The target is Rho GTPase-activating protein gacQ from Dictyostelium discoideum.

Target sequence: GSLPFLFEEELPTILVQTIDYLQLFGLQTPGIFRENGSLASIQSYRSLYDNDKPVNFPPHEAHVVASLLKAYLRELKVPLCTFEHYDMFIACESIADEKVKVELLKKVIAHLPPFNRKVMKYIFSFLQKVVENSNVNKMTPDALSIVFLPTILRPQANTDLEILQFTVEDSKSTKTLMSSILLNYDEIF

Starting nanobody, numbered sequentially: EVQLVESGGGLVQPGGSLRLSCAASGFNIEESFAIGWVRRAPGKGEELVARIYPYSGSTSYADSVKGRFTISADISKNTAYLQMNSLRVEDTAVYYCARGPDYFYEDSWGYTFDYWGQGTLVTVSS

Predicted structure:
């Protein structure tokens, strides 16, 4: 049997293509990750990726591409942060001492499957650039927590509505979690 | 305490106009949240008619109201507005102002708003 870790070394094409695009065309876009792209365009691109067809994004599609990235992450059968580690991530928010919180976050992230951690590192490296441009794009770490965290962290549930209800309720109680990861990126990864 | 208070509803004849207001308290509307107007007519589900991101001025509208309704925000008054022109009988509904950050829930999963006003009734009849 013999080469399973080749898949563990390659980032998903949709992830790389959307992030590459957003680094070029999305960092200065007001409300990136918060404002909607065209639903018809998002569904069209999803169909292309689902059918392994080539995708080329035109220059003025930043909201669509950001929406597509979020959709990709949300629709993973097992979320990036995994079901197993959900309670530990949620518990980190209740820690008042920021240094203790960051130490726990580092440990929780270190225990993720190695490929999940690699993908998280890649995504959060990009999100740091979004935050660095927040004076123009208006996306602070706290704003990203509200709109982005539910795409990577959710409890195991039976329906999409249950997932949404849980992550919406928990995102109100975890609104600083992404801020802690982003502001302490180098220590955590 | 986050609150949204709607006003401006009432009875109007077809072709008329109304302006709805949504006064926000407990948060600053400029600070990263979308404000939406959702309507519910008797025997029908909820319809998101308009949404604005006040920090950027970006807006979107349901096809049923495009060209007739305009959403706006006055950040200094912490208030969002829905100008409704060329009103039709089918616009009769309770109109709710709502706050929410996430666009993605407008598709097959719906949309998510975390705080809602109590609603204001708009009746369009001759």
């Amino acid at each position: 049997g013999s080469l399973p870790f080749l898949f563990e070394e390659e980032l998903p094409t949709i992830l790389v293509q959307t992030i590459d695009y957003l680094q070029l065309f999305g960092l200065q876009t007001p409300g990136i990750f918060r404002e909607n792209g065209s639903l018809a365009s998002i569904q069209s691109y999803r169909s292309l990726y689902d059918n392994d067809k080539p995708v080329n994004f035109p220059p003025h599609e930043a909201h669509v591409v950001a929406s597509l990235l979020k959709a990709y992450l949300r629709e993973l059968k097992v979320p990036l942060c995994t079901f197993e580690h959900y309670d530990m991530f949620i518990a980190c928010e209740s820690i008042a001492d920021e240094k203790v919180k960051v130490e726990l976050l580092k440990k929780v992230i270190a225990h993720l499957p190695p490929f999940n951690r690699k993908v998280m590192k890649y995504i959060f490296s990009f999100l740091q650039k979004v935050v660095e441009n927040s004076n123009v794009n208006k996306m602070t770490p706290d704003a990203l927590s509200i709109v982005f965290l539910p795409t990577i962290l959710r409890p195991q549930a039976n329906t999409d509505l249950e997932i949404l209800q849980f992550t919406v309720e928990d995102s109100k109680s975890t609104k600083t979690l992404m801020s802690s990861i982003l502001l302490n990126y180098d220590e955590i990864f | 305490e986050v609150q949204l208070v709607e006003s401006g509803g009432g009875l109007v004849q077809p072709g008329g106009s109304l302006r709805l207001s949504c006064a926000a308290s407990g948060f600053n509307i400029e600070e990263s949240f979308a404000i939406g107007w959702v309507r519910r007519a008797p025997g029908k589900g909820e319809e998101l008619v308009a949404r604005i991101y006040p920090y950027s001025g970006s807006t979107s509208y349901a096809d049923s109201v495009k060209g007739r309704f305009t959403i706006s925000a006055d950040i200094s008054k912490n208030t969002a507005y829905l100008q409704m022109n060329s009103l039709r009988v089918e616009d009769t509904a309770v109109y709710y102002c709502a706050r929410g950050p996430d666009y993605f829930y407008e598709d097959s999963w719906g949309y998510t708003f975390d705080y809602w006003g109590q609603g204001t009734l708009v009746t369009v009849s001759s």

All structures and binding outcomes described here are computed predictions, and none comes from an experiment.

## Mutant 1

Thr112→Leu, in the nanobody's CDR3, leaves predicted binding as poor as before. Neither the small hydroxyl side chain nor the larger aliphatic one yields a reliable model of the complex, so there are no contacts to compare. The starting sequence remains the working design.

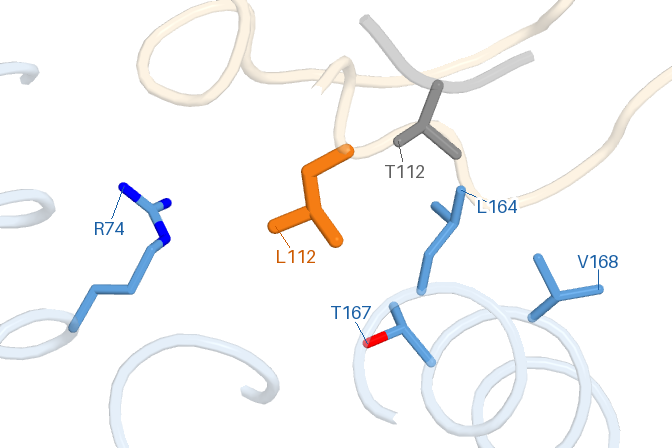
Thr112→Leu, with the old side chain gray, the new one orange, and target Arg74, Leu164, Thr167 and Val168 blue. Here and below, any dashes link polar atoms that lie close in one sampled model; a bond that most other predictions lack is treated as absent in the text.

## Mutant 2

Pro101→Tyr + Tyr103→Glu + Gly110→Tyr, all in CDR3, is predicted to be beneficial and becomes the working design. The nanobody now adopts a defined position. Its Tyr101 lies against target Arg34, Ile146 and Val147, a surface suited to an aromatic ring. Binder Glu103 only grazes the oppositely charged target Lys70, and binder Tyr110 has no lasting contact. The three contributions cannot be separated.

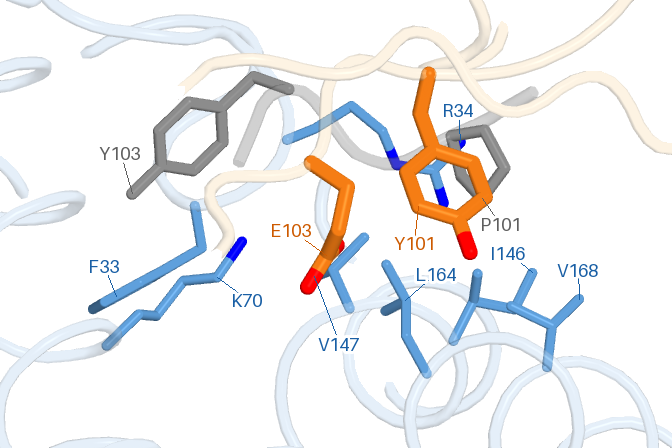
Tyr103→Glu + Pro101→Tyr, with target residues including Arg34, Lys70, Ile146 and Val147.

## Mutant 3

Phe104→Ile, in CDR3, is predicted to be neutral. The phenyl ring rests on target Leu39 and Ala71, whereas isoleucine meets target Asn36, Leu39 and Ile42 and hydrogen-bonds through its backbone to target Arg74. Nearby loop residues gain contacts, but binder Tyr55 stops packing against target Glu35. Either hydrophobic side chain seems adequate, and phenylalanine stays.

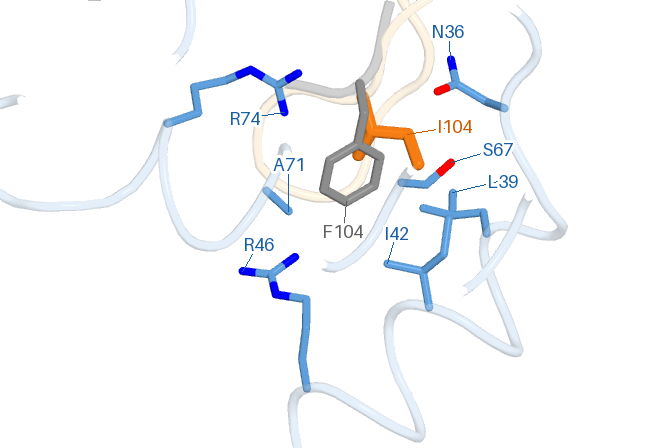
Phe104→Ile, with target residues including Asn36, Leu39, Ile42, Ala71 and Arg74.

## Mutant 4

With Ser60→Tyr, in CDR2, predicted affinity is slightly higher. Neither side chain touches the target consistently, although binder Ser32 gains a hydrogen bond to target Arg34. The small benefit is presumably indirect. Tyr60 joins the working design.

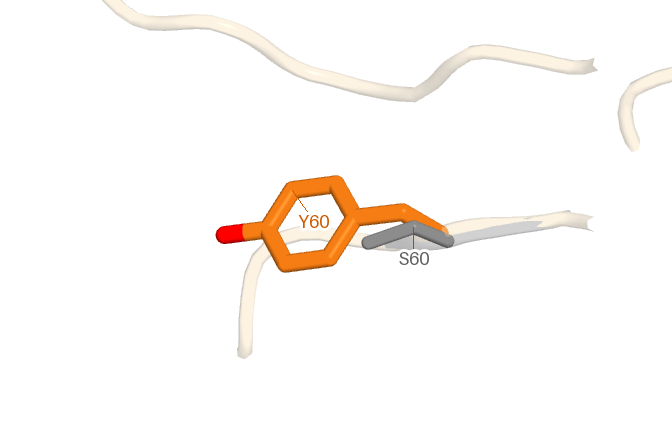
Ser60→Tyr, with the old binder superimposed on the new pose and no target residue near enough to draw.

## Mutant 5

Phe33→Tyr, in the binder's CDR1, leaves predicted binding essentially unchanged. Both rings contact target Arg34 and Ile146, and the added hydroxyl forms no hydrogen bond to the target. The nanobody shifts, bringing its Val38 and Glu46 against target Phe166, while its Ser32 trades the bond to target Arg34 for packing against target Met139. The mutant is set aside.

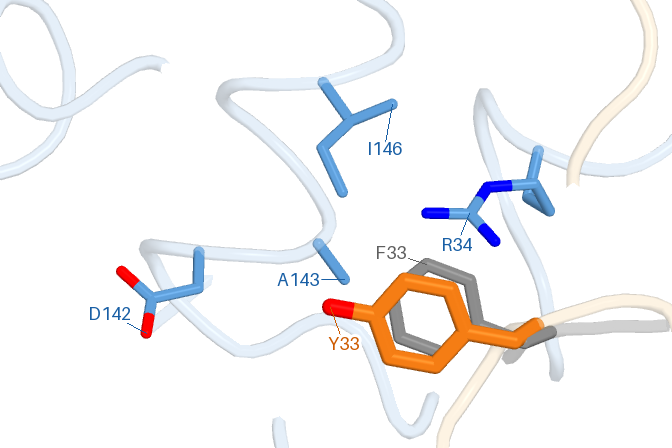
Phe33→Tyr, with target Arg34, Asp142, Ala143 and Ile146.

## Mutant 6

Phe104→Ile + Trp109→Thr is predicted to be neutral and is not kept. Isoleucine preserves the contacts with target Leu39 and Arg74, but the small threonine gives up the indole's packing against target Asn36, Leu39 and Ile42. The pose moves, adding backbone hydrogen bonds from CDR3 and breaking the salt bridge between binder Glu30 and target Lys138. Gains and losses may roughly cancel.

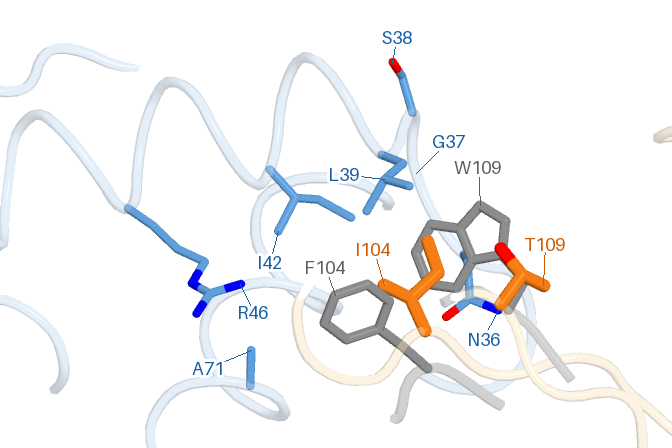
Phe104→Ile + Trp109→Thr, with target residues including Asn36, Leu39, Ile42 and Ala71.

## Mutant 7

Predicted affinity stays about level with Phe104→Ile + Thr112→Leu. Isoleucine again exchanges target Ala71 for Asn36. Leucine reaches target Val168, where threonine has no regular partner, and binder Tyr110 settles against target Leu164. These nonpolar pairings are chemically well matched but bring no clear advantage, so the working design stands.

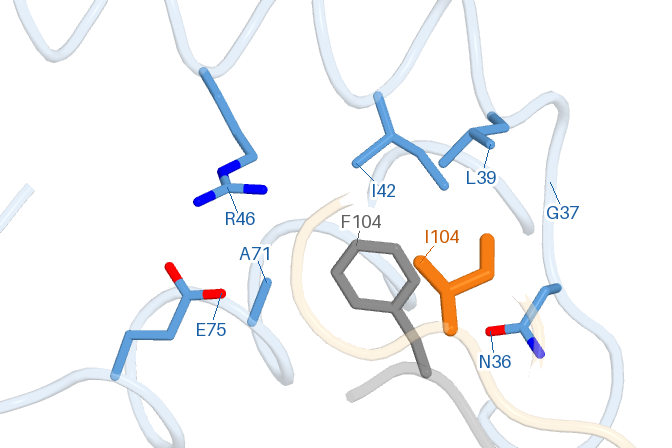
Phe104→Ile, with target residues including Asn36, Leu39, Ile42 and Ala71.

## Mutant 8

Tyr101→Trp is predicted to be deleterious. Tyrosine fits against target Arg34, Ile146 and Val147, but with tryptophan the nanobody can no longer be placed reliably. The site may not accommodate the broader indole, though no dependable structure is available to confirm this. Tyrosine is retained.

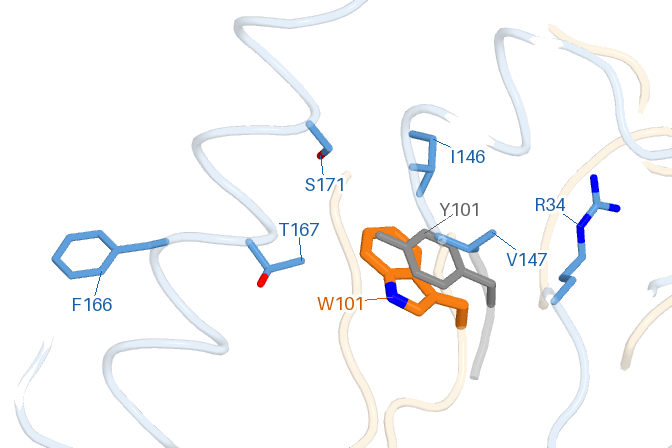
Tyr101→Trp, with target residues including Arg34, Ile146 and Val147.

## Mutant 9

The Glu106→Gly + Thr112→Phe mutant is predicted to bind more weakly and is discarded. Neither original CDR3 residue has a persistent target contact, yet the mutant loses its defined binding mode. The contacts do not explain the loss.

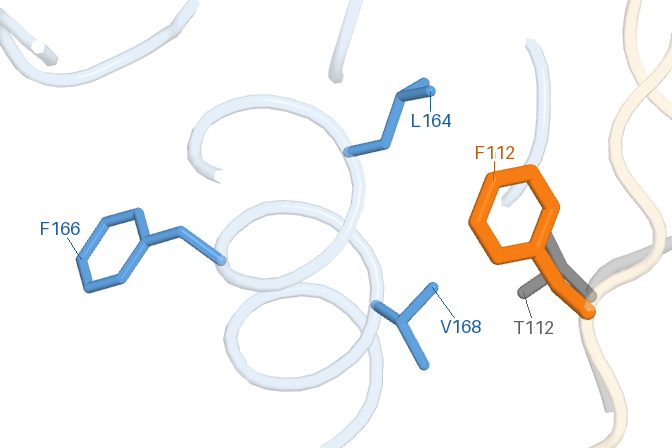
Thr112→Phe, with target Leu164, Phe166 and Val168.

## Mutant 10

Phe33→Tyr + Phe104→Ile + Thr112→Phe improves predicted binding, and all three replacements enter the working design. Unlike threonine, binder Phe112 covers target Leu164 and Val168, nonpolar neighbors a helical turn apart. Binder Tyr33 keeps target Arg34 but leaves Ile146, and binder Ile104 sits against target Asn36 and Leu39. New hydrogen bonds join binder Glu103 to target Asn36 and binder Asp107 to target Gln43.

The first two replacements are each neutral alone, and the third is part of the deleterious mutant 9. The added hydrophobic contact plausibly helps, but its value seems to depend on the surrounding sequence.

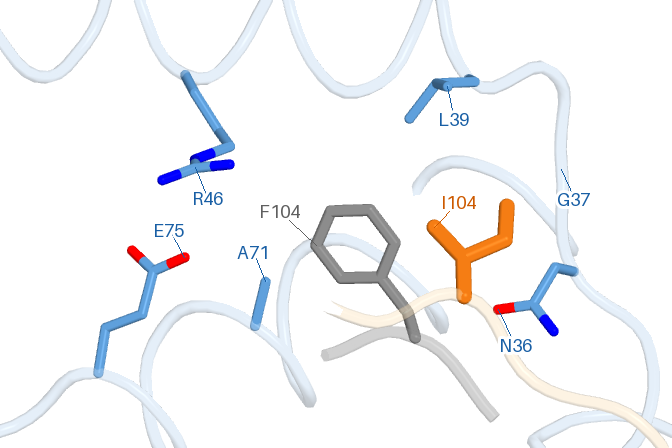
Phe104→Ile, with target residues including Asn36, Leu39 and Ala71.

## Mutant 11

Tyr105→Trp + Asp107→Met + Tyr115→Thr, all in CDR3, is predicted to be neutral. Tryptophan keeps tyrosine's contacts with target Arg74 and Leu164, adds Asp160 and Ile163, and hydrogen-bonds to the Asp160 backbone. Methionine exchanges a hydrogen bond to target Gln43 for packing against it and Ile42, while position 115 stays off the interface. Lost packing at target Arg34 and Lys138 may offset these gains. None of the three is kept.

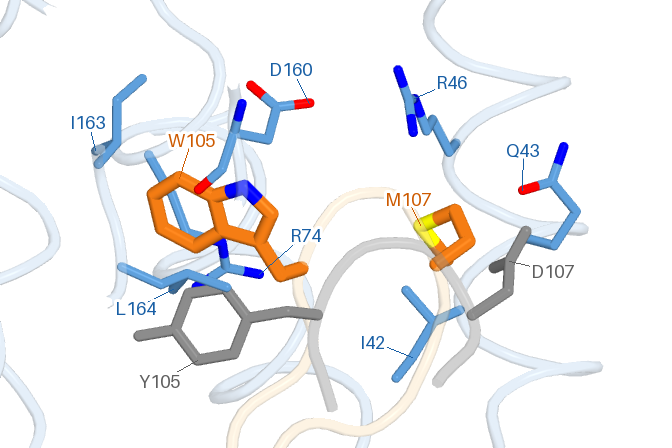
Tyr105→Trp + Asp107→Met, with target residues including Ile42, Gln43, Arg74, Asp160 and Ile163.

## Mutant 12

Predicted binding is about unchanged by Tyr115→His, and the working design stays as it is. Neither ring engages the target. Elsewhere, binder Tyr105 gains a hydrogen bond to target Asp160, while binder Glu103 and Asp107 lose theirs to target Asn36 and Gln43.

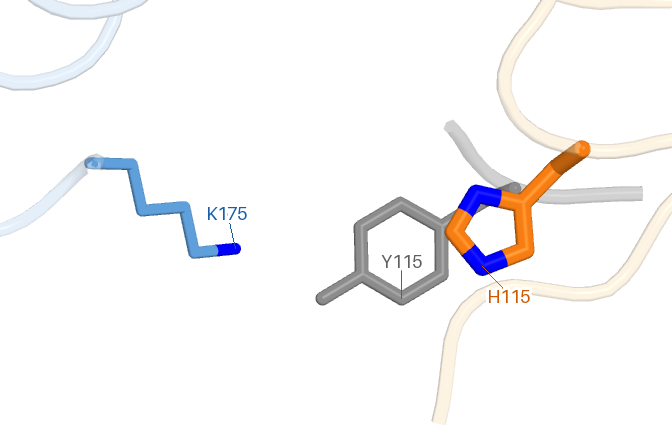
Tyr115→His, with target Lys175.

## Mutant 13

With Glu31→Asp + Glu106→Gly + Tyr115→His, the nanobody is predicted to bind far more tightly, and this becomes the working design. Binder Glu106 had come to lie against target Asp160, pairing two negative charges. Glycine removes that carboxylate and forms a backbone hydrogen bond to target Gln43. Binder positions 31 and 115 have no stable contact before or after.

Relief of repulsion and a more pliable loop are reasonable explanations. They are compatible with mutant 9, whose parent shows no such charge conflict to relieve. Still, although His115 alone is neutral, no mutant isolates the glycine.

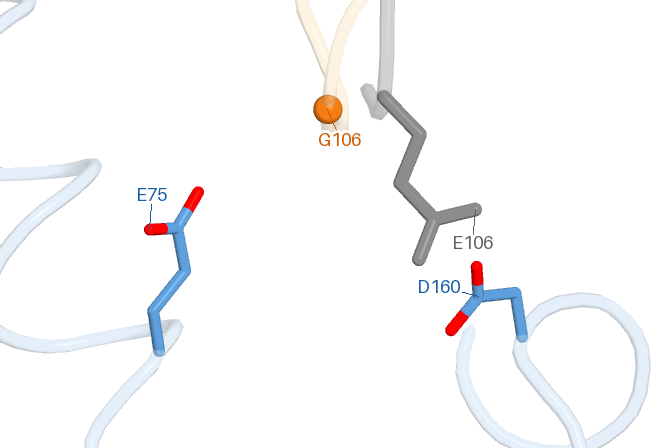
Glu106→Gly, with target Glu75 and Asp160.

## Mutant 14

Asp102→Glu + Tyr105→Gln sharply reduces predicted binding and is rejected. The direct contacts survive: position 102 still bonds through its backbone to target Asn36, and position 105 still lies against target Arg74. Despite new contacts elsewhere, binder Tyr55, Tyr101 and Glu103 lose interactions with target Lys138, Arg34 and Asn36, respectively. A longer acid or the missing ring may unsettle the loop.

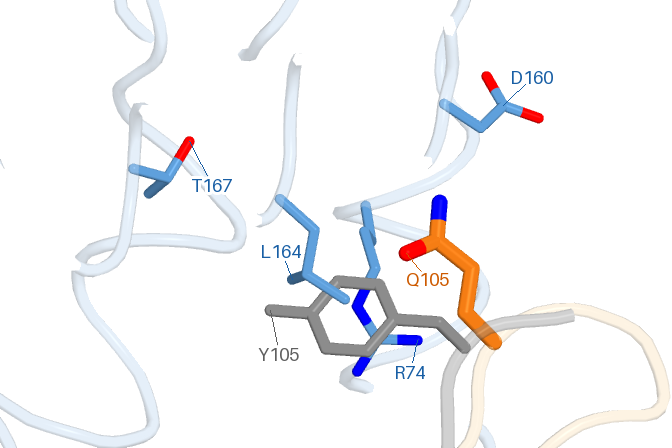
Tyr105→Gln, with target Arg74, Asp160, Leu164 and Thr167.

## Mutant 15

Predicted affinity is much lower with Asp31→Ser + Ser32→Thr + Phe112→Ile, so the mutant is dropped. In CDR1, position 31 remains out of contact, while the branched Thr32 adds packing against target Arg34, Met139 and Ala143 but lacks serine's hydrogen bond to the target Lys138 backbone. Binder Ile112 touches target Leu164 as well as phenylalanine's partner, Val168. The lost bond or aromatic ring may matter, but the contacts do not clearly account for so large a decline.

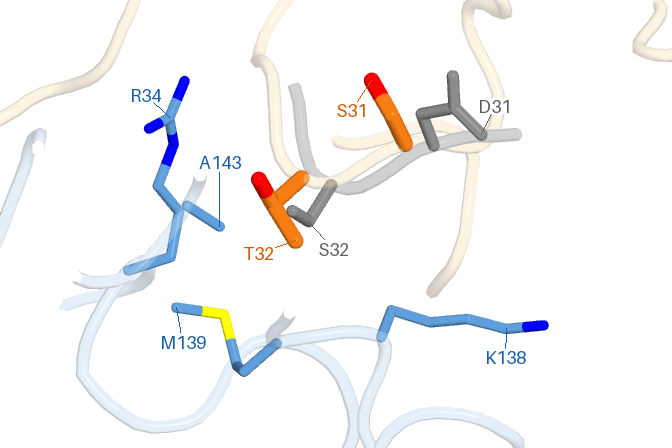
Ser32→Thr + Asp31→Ser, with target Arg34, Lys138, Met139 and Ala143.

## Mutant 16

Tyr105→Trp alone is predicted to be strongly deleterious. The indole keeps target Arg74 and reaches Ile163, but in the binder's CDR2, Tyr53 loses its packing against target Arg34, as does Tyr55 against target Glu35 and Lys138. The larger ring may gain local contact at the expense of another loop. Its tolerance in mutant 11 suggests that the cost depends on the rest of CDR3. Tyrosine stays.

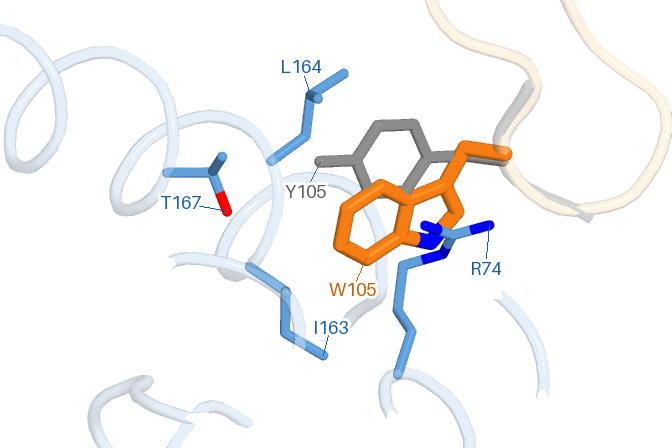
Tyr105→Trp, with target Arg74, Ile163, Leu164 and Thr167.

## Mutant 17

Gly36→His + Tyr105→Trp is far inferior by the score and is not adopted. Binder position 36, in CDR1, has no regular target partner in either form. Tryptophan extends beyond target Arg74 to Ile163, Leu164 and Thr167, while binder Ser32 and Tyr55 stop packing against target Lys138. Again, broader contact on one side accompanies disturbance on the other.

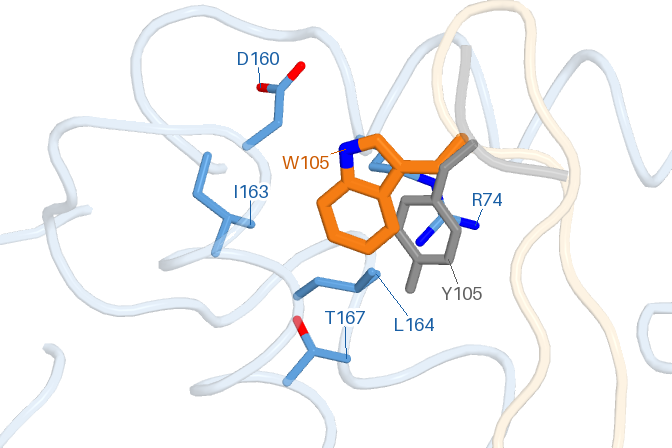
Tyr105→Trp, with target Arg74, Asp160, Ile163, Leu164 and Thr167.

## Mutant 18

The Tyr105→Trp + Tyr111→Ser mutant is predicted to bind much more weakly and is discarded. Tryptophan adds target Ile163 and Leu164 to the Arg74 contact, and neither residue at binder position 111 engages the target. Hydrogen bonds from binder Ser58 to target Glu35 and from binder Glu103 to target Asn36 disappear. Tryptophan alone is enough for a large loss, and serine does not rescue it.

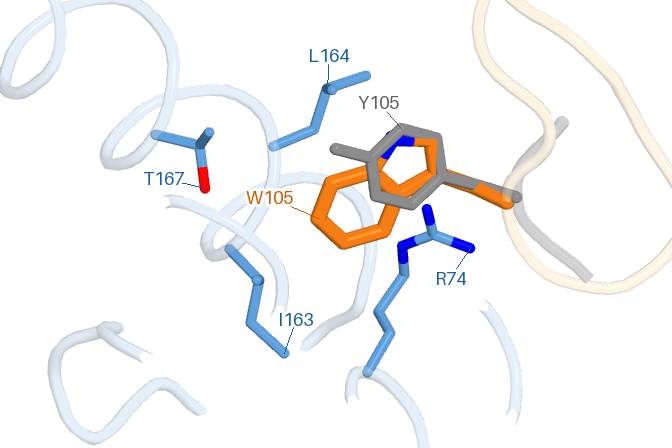
Tyr105→Trp, with target Arg74, Ile163, Leu164 and Thr167.

## What the predictions favor

The best design is mutant 13, which carries Glu31→Asp + Phe33→Tyr + Ser60→Tyr + Pro101→Tyr + Tyr103→Glu + Phe104→Ile + Glu106→Gly + Gly110→Tyr + Thr112→Phe + Tyr115→His. Its predicted binding is greatly improved over the start, and its interface is modelled with moderate confidence.

Final sequence: EVQLVESGGGLVQPGGSLRLSCAASGFNIEDSYAIGWVRRAPGKGEELVARIYPYSGSTYYADSVKGRFTISADISKNTAYLQMNSLRVEDTAVYYCARGYDEIYGDSWYYFFDHWGQGTLVTVSS

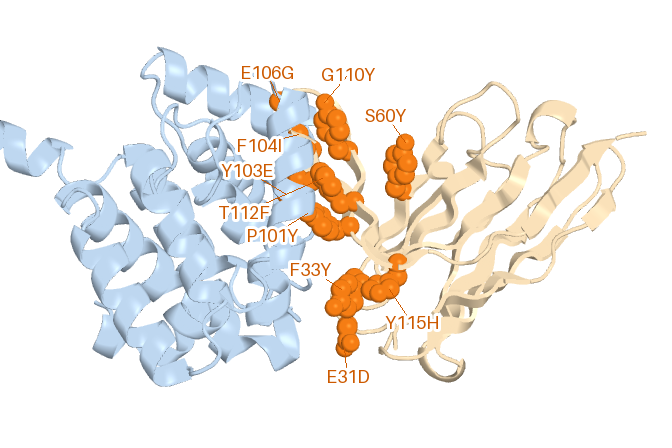
The final complex, with the target pale blue, the binder pale orange and side chains that differ from the start as orange spheres.

The predictions favor a CDR3 that matches several nonpolar patches: tyrosine at 101 against target Ile146, Val147 and the adjoining Arg34, isoleucine or phenylalanine at 104 against target Leu39, and aromatic rings at 110 and 112 against target Leu164 and Val168. Polar contacts complete the loop's fit. Binder Glu103 forms salt bridges with target Lys70 and Arg74 and, along with the Asp102 backbone, hydrogen-bonds to target Asn36. In this loop, tyrosine is preferred at 105, against target Arg74, and glycine at 106 offers its backbone to target Gln43.

The other loops contribute hydroxyl-bearing residues. Binder Ser32 bonds to target Arg34 and Lys138, and binder Tyr55, Ser56 and Ser58 bond to target Glu35, with binder Tyr53 packed alongside. These CDR2 residues are not varied, so their importance is inferred from the model.

The predictions disfavor tryptophan at 101 and, in the final loop, at 105. Less directly, they argue against an acid beside target Asp160, and they penalize combinations that include even the conservative Ser32→Thr or Asp102→Glu. Added packing is a poor guide on this target, especially when it displaces established contacts with its Arg34, Glu35, Asn36 and Lys138.